The target is the pig carbohydrate-binding protein AWN: AWNRRSRSCGGVLRDPPGKIFNSDGPQKDCVWTIKVKPHFHVVLAIPPLNLSCGKEYVELLDGPPGSEIIGKICGGISLVFRSSSNIATIKYLRTSGQRASPFHIYYYADPEGPLQFPYFDRQTIIATEKNIP

The starting design is a helical minibinder of 82 residues: MKLEELLAKFGLPIESFDESTIKFILRQMKRMAKYYGPEEIRDAAEILVDFIFDVAGIEPSKKKFERSKKILIDQLNKMKNQ

The two are predicted to dock like this:
Amino acid sequence: AWNRRSRSCGGVLRDPPGKIFNSDGPQKDCVWTIKVKPHFHVVLAIPPLNLSCGKEYVELLDGPPGSEIIGKICGGISLVFRSSSNIATIKYLRTSGQRASPFHIYYYADPEGPLQFPYFDRQTIIATEKNIP
Amino acid sequence: MKLEELLAKFGLPIESFDESTIKFILRQMKRMAKYYGPEEIRDAAEILVDFIFDVAGIEPSKKKFERSKKILIDQLNKMKNQ
Repeated sequence: AWNRRSRSCGGVLRDPPGKIFNSDGPQKDCVWTIKVKPHFHVVLAIPPLNLSCGKEYVELLDGPPGSEIIGKICGGISLVFRSSSNIATIKYLRTSGQRASPFHIYYYADPEGPLQFPYFDRQTIIATEKNIP
Repeated sequence: MKLEELLAKFGLPIESFDESTIKFILRQMKRMAKYYGPEEIRDAAEILVDFIFDVAGIEPSKKKFERSKKILIDQLNKMKNQ
């Protein structure tokens, strides 16, 4: 049987609205895939993250794991992203030995047409690369 | 009421939020008022209040969080009746 106590790191999430919570744990990397109903879009609302740039970051993917990476985030201002399909993926990655910084990312389903407010723009994400290996 | 007034009732200055975040909050409130039933509004309002305080970098007390949630739900119900 599946043991939730052994893992809060990633999973498939189908019940918007909701949030993911990143915390320190045994796995280095975590992957959350948010799936909403067909013809709906995933909206990710990302508060300012205060990660250790160069040692940990979040990748946003427009689709399931393996899809196009549309942004890498370690800090900066809040961001809103709307997926092109009914699936979006959040990956958290860190270097070995780095304690994972806690954070939330919030997700919603959006059935309406084109986004009418600014959405994800790579230029509003601050990824300070001191030493990405 | 205006979003600035709502945020002030949360004890939050509008200056903590950039324009894209403000537009997102307003759009989500309109969608919730237009499409959601009472149970969906309660759940979605909780998540939205969580996000608002997270953006502002403030961890509210339980009492303040619940009060802010009630304020948002009351506003959403007003919007449904327009």

The site is a patch of AWN strands and the loops around them. From the binder's second helix, F24 rests against target V43, A45, V80 and Y108, while R27 and R31 form salt bridges with target D110. From the third helix, F51 covers target A45, P47 and Y106, and D50 pairs with target K19. All structures and binding effects here are predictions, not measurements, and may be mistaken.

Each trial edits the reference, meaning the best design so far, and is compared with it.

## Trial 1: D18N/S20Q

D18N/S20Q is predicted to bind better than the start and becomes the reference. In the loop before helix 2, binder D18 only grazes target I77 and S78, whereas N18 hydrogen bonds to the S78 backbone. Binder S20 has no steady partner, but the longer Q20 reaches target L79 and F120 and hydrogen bonds to the V80 backbone. Amides plausibly suit this exposed backbone, though the pose also shifts and neither edit is tested alone.

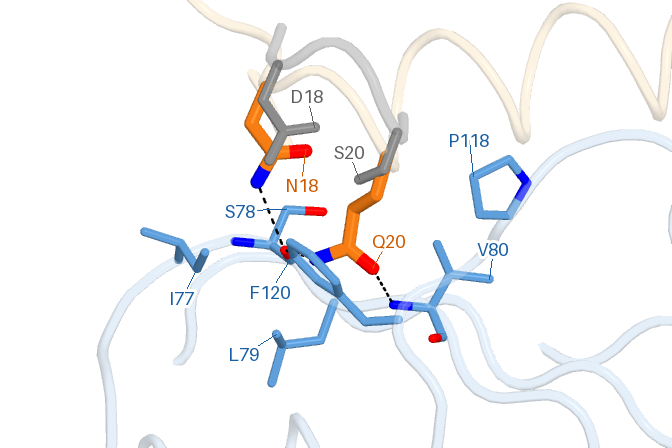
D18N and S20Q near target S78, L79, V80 and F120, with old side chains gray, new ones orange and target residues blue. Only one of the repeated predictions is pictured each time, with dashes for its possible hydrogen bonds; the text goes by what most predictions agree on, which may be fewer bonds.

## Trial 2: K23R/K78E

K23R/K78E scores slightly above the reference, and both edits carry forward. On helix 2, binder K23 just brushes target P118, while R23 lies against F117, perhaps because arginine's flat tip suits an aromatic ring. Binder position 78, on helix 4, has no steady target contact before or after.

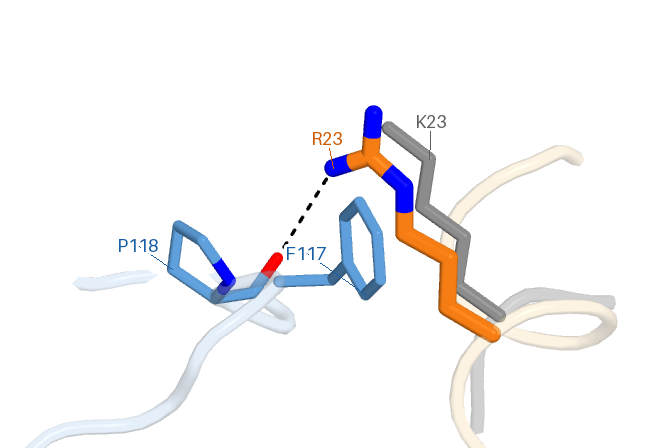
K23R beside target F117 and P118.

## Trial 3: N18F/Q20W

N18F/Q20W is predicted to be strongly deleterious. Both new rings touch target I77, and W20 also meets target F120, but the amides' hydrogen bonds to target S78 and V80 disappear. Hydrophobic bulk seems a poor exchange for polar contacts along this edge.

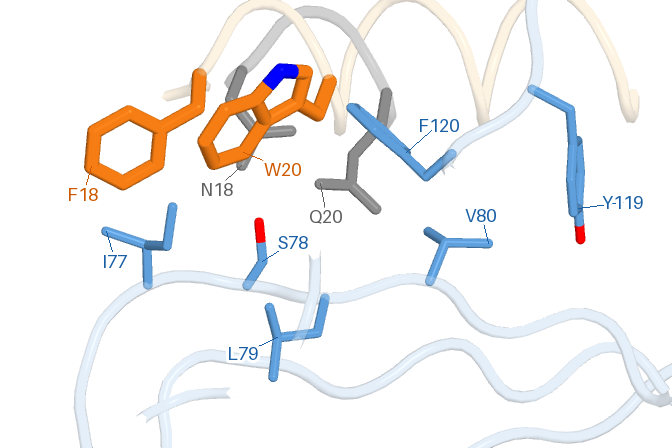
N18F and Q20W around target I77, S78, V80 and F120.

## Trial 4: K30R

K30R is predicted to be neutral, so the reference stands. Neither side chain at this helix 2 position engages the target steadily, and the charge stays the same. New contacts elsewhere, including binder E19 with target Y119, bring no net gain.

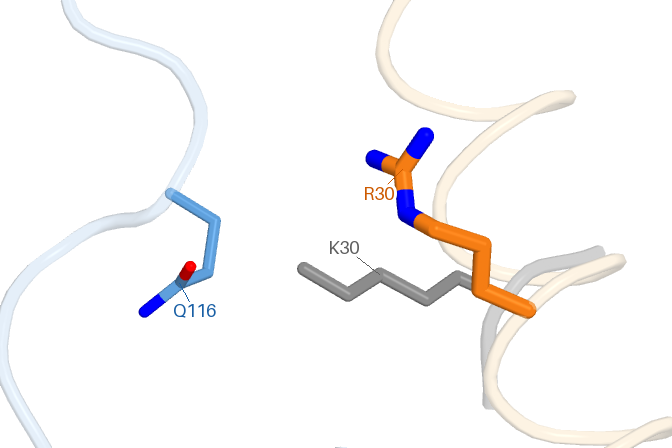
K30R with target Q116.

## Trial 5: R27F

With R27F, the design is predicted to bind worse. Binder R27, on helix 2, forms a salt bridge with target D110 and a hydrogen bond to Y119. Phenylalanine can make neither, and settles against target L115, F117 and P118. The pose shifts, and binder N18 loses its hydrogen bonds to target S78. This single edit suggests that arginine's polar contacts help position the binder.

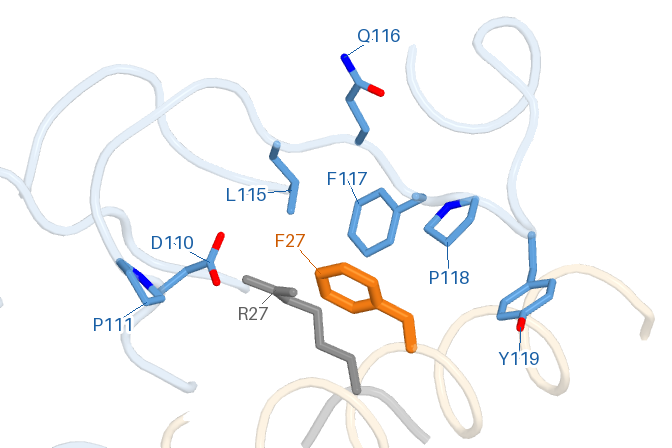
R27F among target D110, L115, F117, P118 and Y119.

## Trial 6: R31W

R31W scores about level with the reference and is not kept. In the reference, binder R31 leans on target P111, without the D110 salt bridge it has in the starting design. Tryptophan also meets P111, so this helix 2 position appears not to need a positive charge.

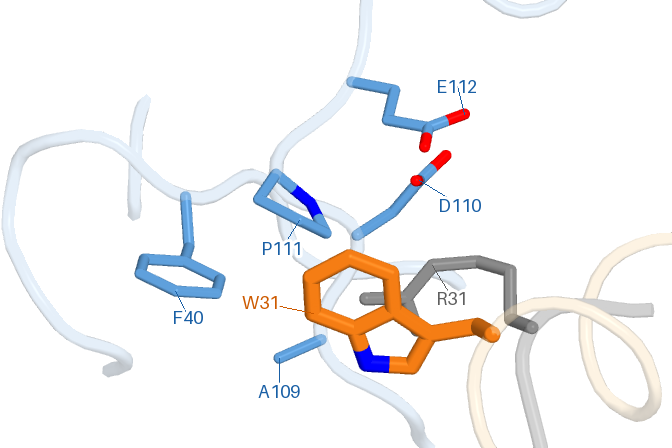
R31W beside target D110, P111 and E112.

## Trial 7: Q20F/L48I

Q20F/L48I is predicted to be damaging. Binder F20 contacts target Y119 and F120 but gives up glutamine's contact with L79 and its hydrogen bond to the V80 backbone. On helix 3, binder residue 48 only skims target Y108 in either form. That makes position 20 the likelier cause, echoing the earlier variant with tryptophan there.

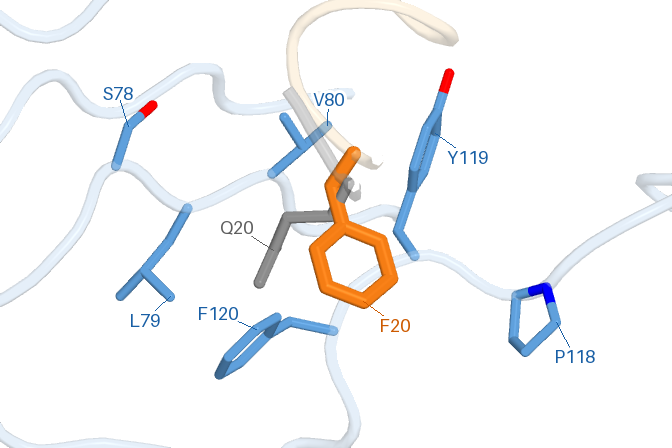
Q20F near target L79, V80, Y119 and F120.

## Trial 8: Q20S/D50E

Q20S/D50E is predicted to be tolerated, with no gain to carry forward. Binder S20 trades the hydrogen bond to target V80 for one to D121, and touches F120. Binder E50 preserves aspartate's salt bridge with target K19 and its contact with Y106. Glutamine at 20 therefore looks replaceable by another polar residue, at least in this pairing.

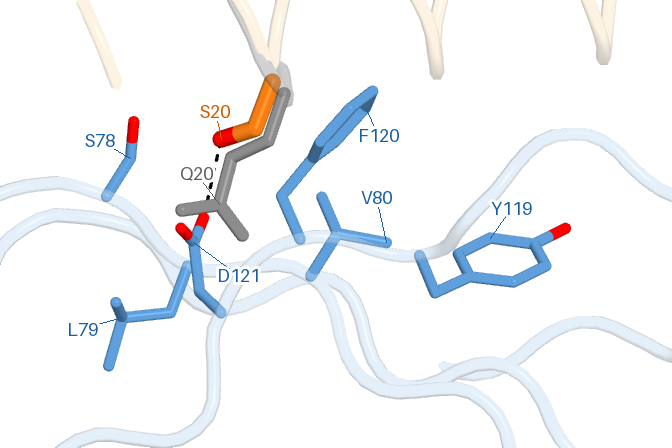
Q20S near target V80, F120 and D121.

## Trial 9: F24M/V55M

F24M/V55M scores far below the reference. Binder F24 spans target V43, A45, V80, Y108 and Y119, of which M24 retains only Y108. On helix 3, binder M55 touches target P47 and S78 just as valine does. Losing the ring's broad coverage of the hydrophobic patch is the likelier explanation, although the longer residue at 55 could contribute.

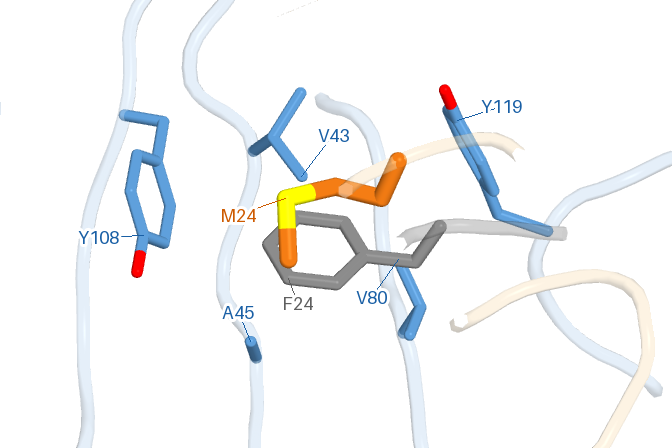
F24M over target V43, A45, V80, Y108 and Y119.

## Trial 10: F10M/F24H

The predicted effect of F10M/F24H is neutral, and the reference is unchanged. Binder H24 keeps target A45, V80 and Y108 while losing V43 and Y119. Its flat ring may stand in for phenylalanine better than a flexible methionine does. Binder position 10, on helix 1, has no steady target contact either way.

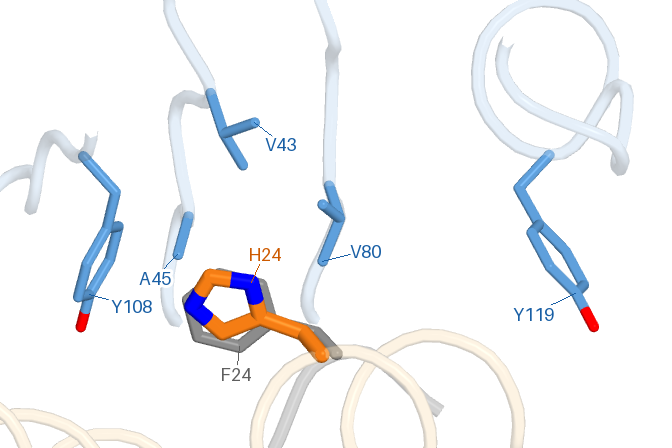
F24H with target V43, A45, V80, Y108 and Y119.

## Trial 11: T21N/A44V

T21N/A44V is predicted to bind worse. Binder N21, on helix 2, still hydrogen bonds to target S78. On helix 3, binder A44 touches target P17, whereas V44 meets Y108. The pose shifts and binder N18 loses its hydrogen bonds to target S78. Either new side chain might nudge the binder out of place, and the contacts cannot say which.

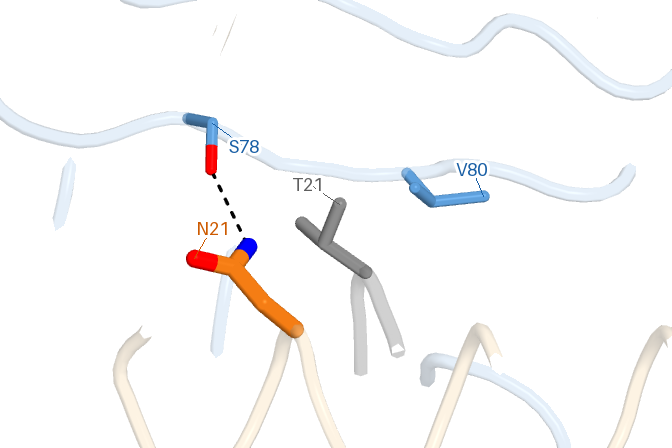
T21N beside target S78 and V80.

## Trial 12: R31I

R31I is predicted to be slightly advantageous and joins the reference. Where arginine contacts only target P111, isoleucine fits against D110, P111 and E112. Nearby, binder K34 gains a salt bridge with target E112, and binder Y35 meets target P111. A compact, branched side chain may let helix 2 sit more snugly on this loop than arginine or tryptophan does.

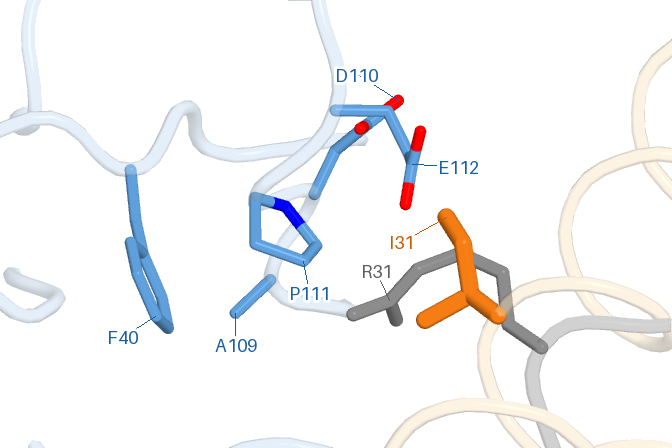
R31I against target D110, P111 and E112.

## Trial 13: F24H/G37D

F24H/G37D probably scores below the reference and is not kept. Binder H24 again holds target A45, V80 and Y108 but loses V43 and Y119. Binder position 37 lies in a loop, with no steady target contact before or after. Since F24H is tolerated alongside F10M, the apparent cost could reflect the loss of a flexible glycine, or the different reference. The contacts do not settle it.

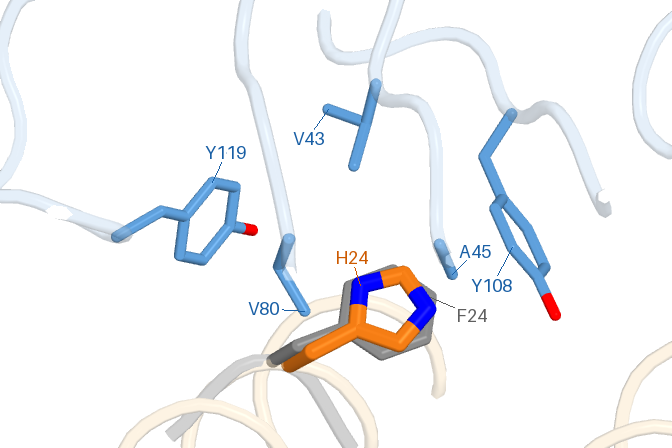
F24H facing target V43, A45, V80, Y108 and Y119.

## Trial 14: T21V/K34Y

T21V/K34Y is predicted to be deleterious. Binder V21 lacks the hydroxyl that hydrogen bonds to target S78. Farther along helix 2, binder Y34 gives up the salt bridge with target E112 and, in a shifted pose, contacts target F117, R122 and T124. Both edits remove a polar link, and either loss could matter.

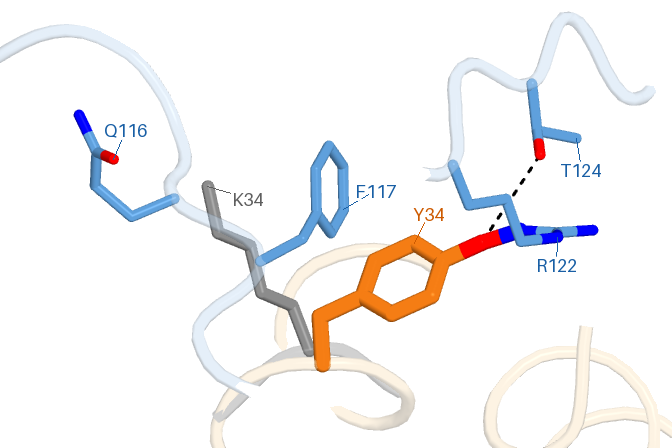
K34Y near target F117, R122 and T124, with the old binder laid onto the new pose.

## The best design

The design from trial 12 is the best overall and scores far above the start, with a confidently predicted interface. It carries D18N/S20Q/K23R/R31I/K78E.

Its sequence is: MKLEELLAKFGLPIESFNEQTIRFILRQMKIMAKYYGPEEIRDAAEILVDFIFDVAGIEPSKKKFERSKKILIDQLNEMKNQ

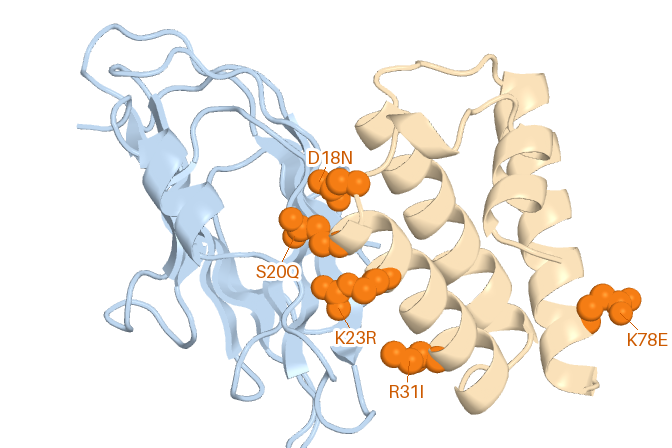
The whole final complex, with the target pale blue, the binder pale orange and side chains that differ from the start as orange spheres.

## What AWN wants from a binder

The predictions favor a hydrophobic center with polar contacts on either side. At binder position 24 they favor a ring over target A45, V80 and Y108, with phenylalanine covering the most ground. On helix 3, binder I47, F51, D54 and V55 extend the interface across target P17, P47 and Y106, though none is tested alone. Either acid at binder position 50 pairs with target K19.

Along target S78 to V80, the favored binder residues are hydrogen bonders: N18, T21 and a polar residue such as glutamine at 20. Toward the target loop from D110 to Y119, the predictions favor arginine at binder position 27 and, slightly, isoleucine at 31, with binder R23 and K34 adding polar contacts.

They argue against phenylalanine at 27 and, on the evidence of paired edits, against aromatics at 18 and 20, methionines at 24 and 55, asparagine at 21 with valine at 44, and removing the polar links of T21 and K34 together.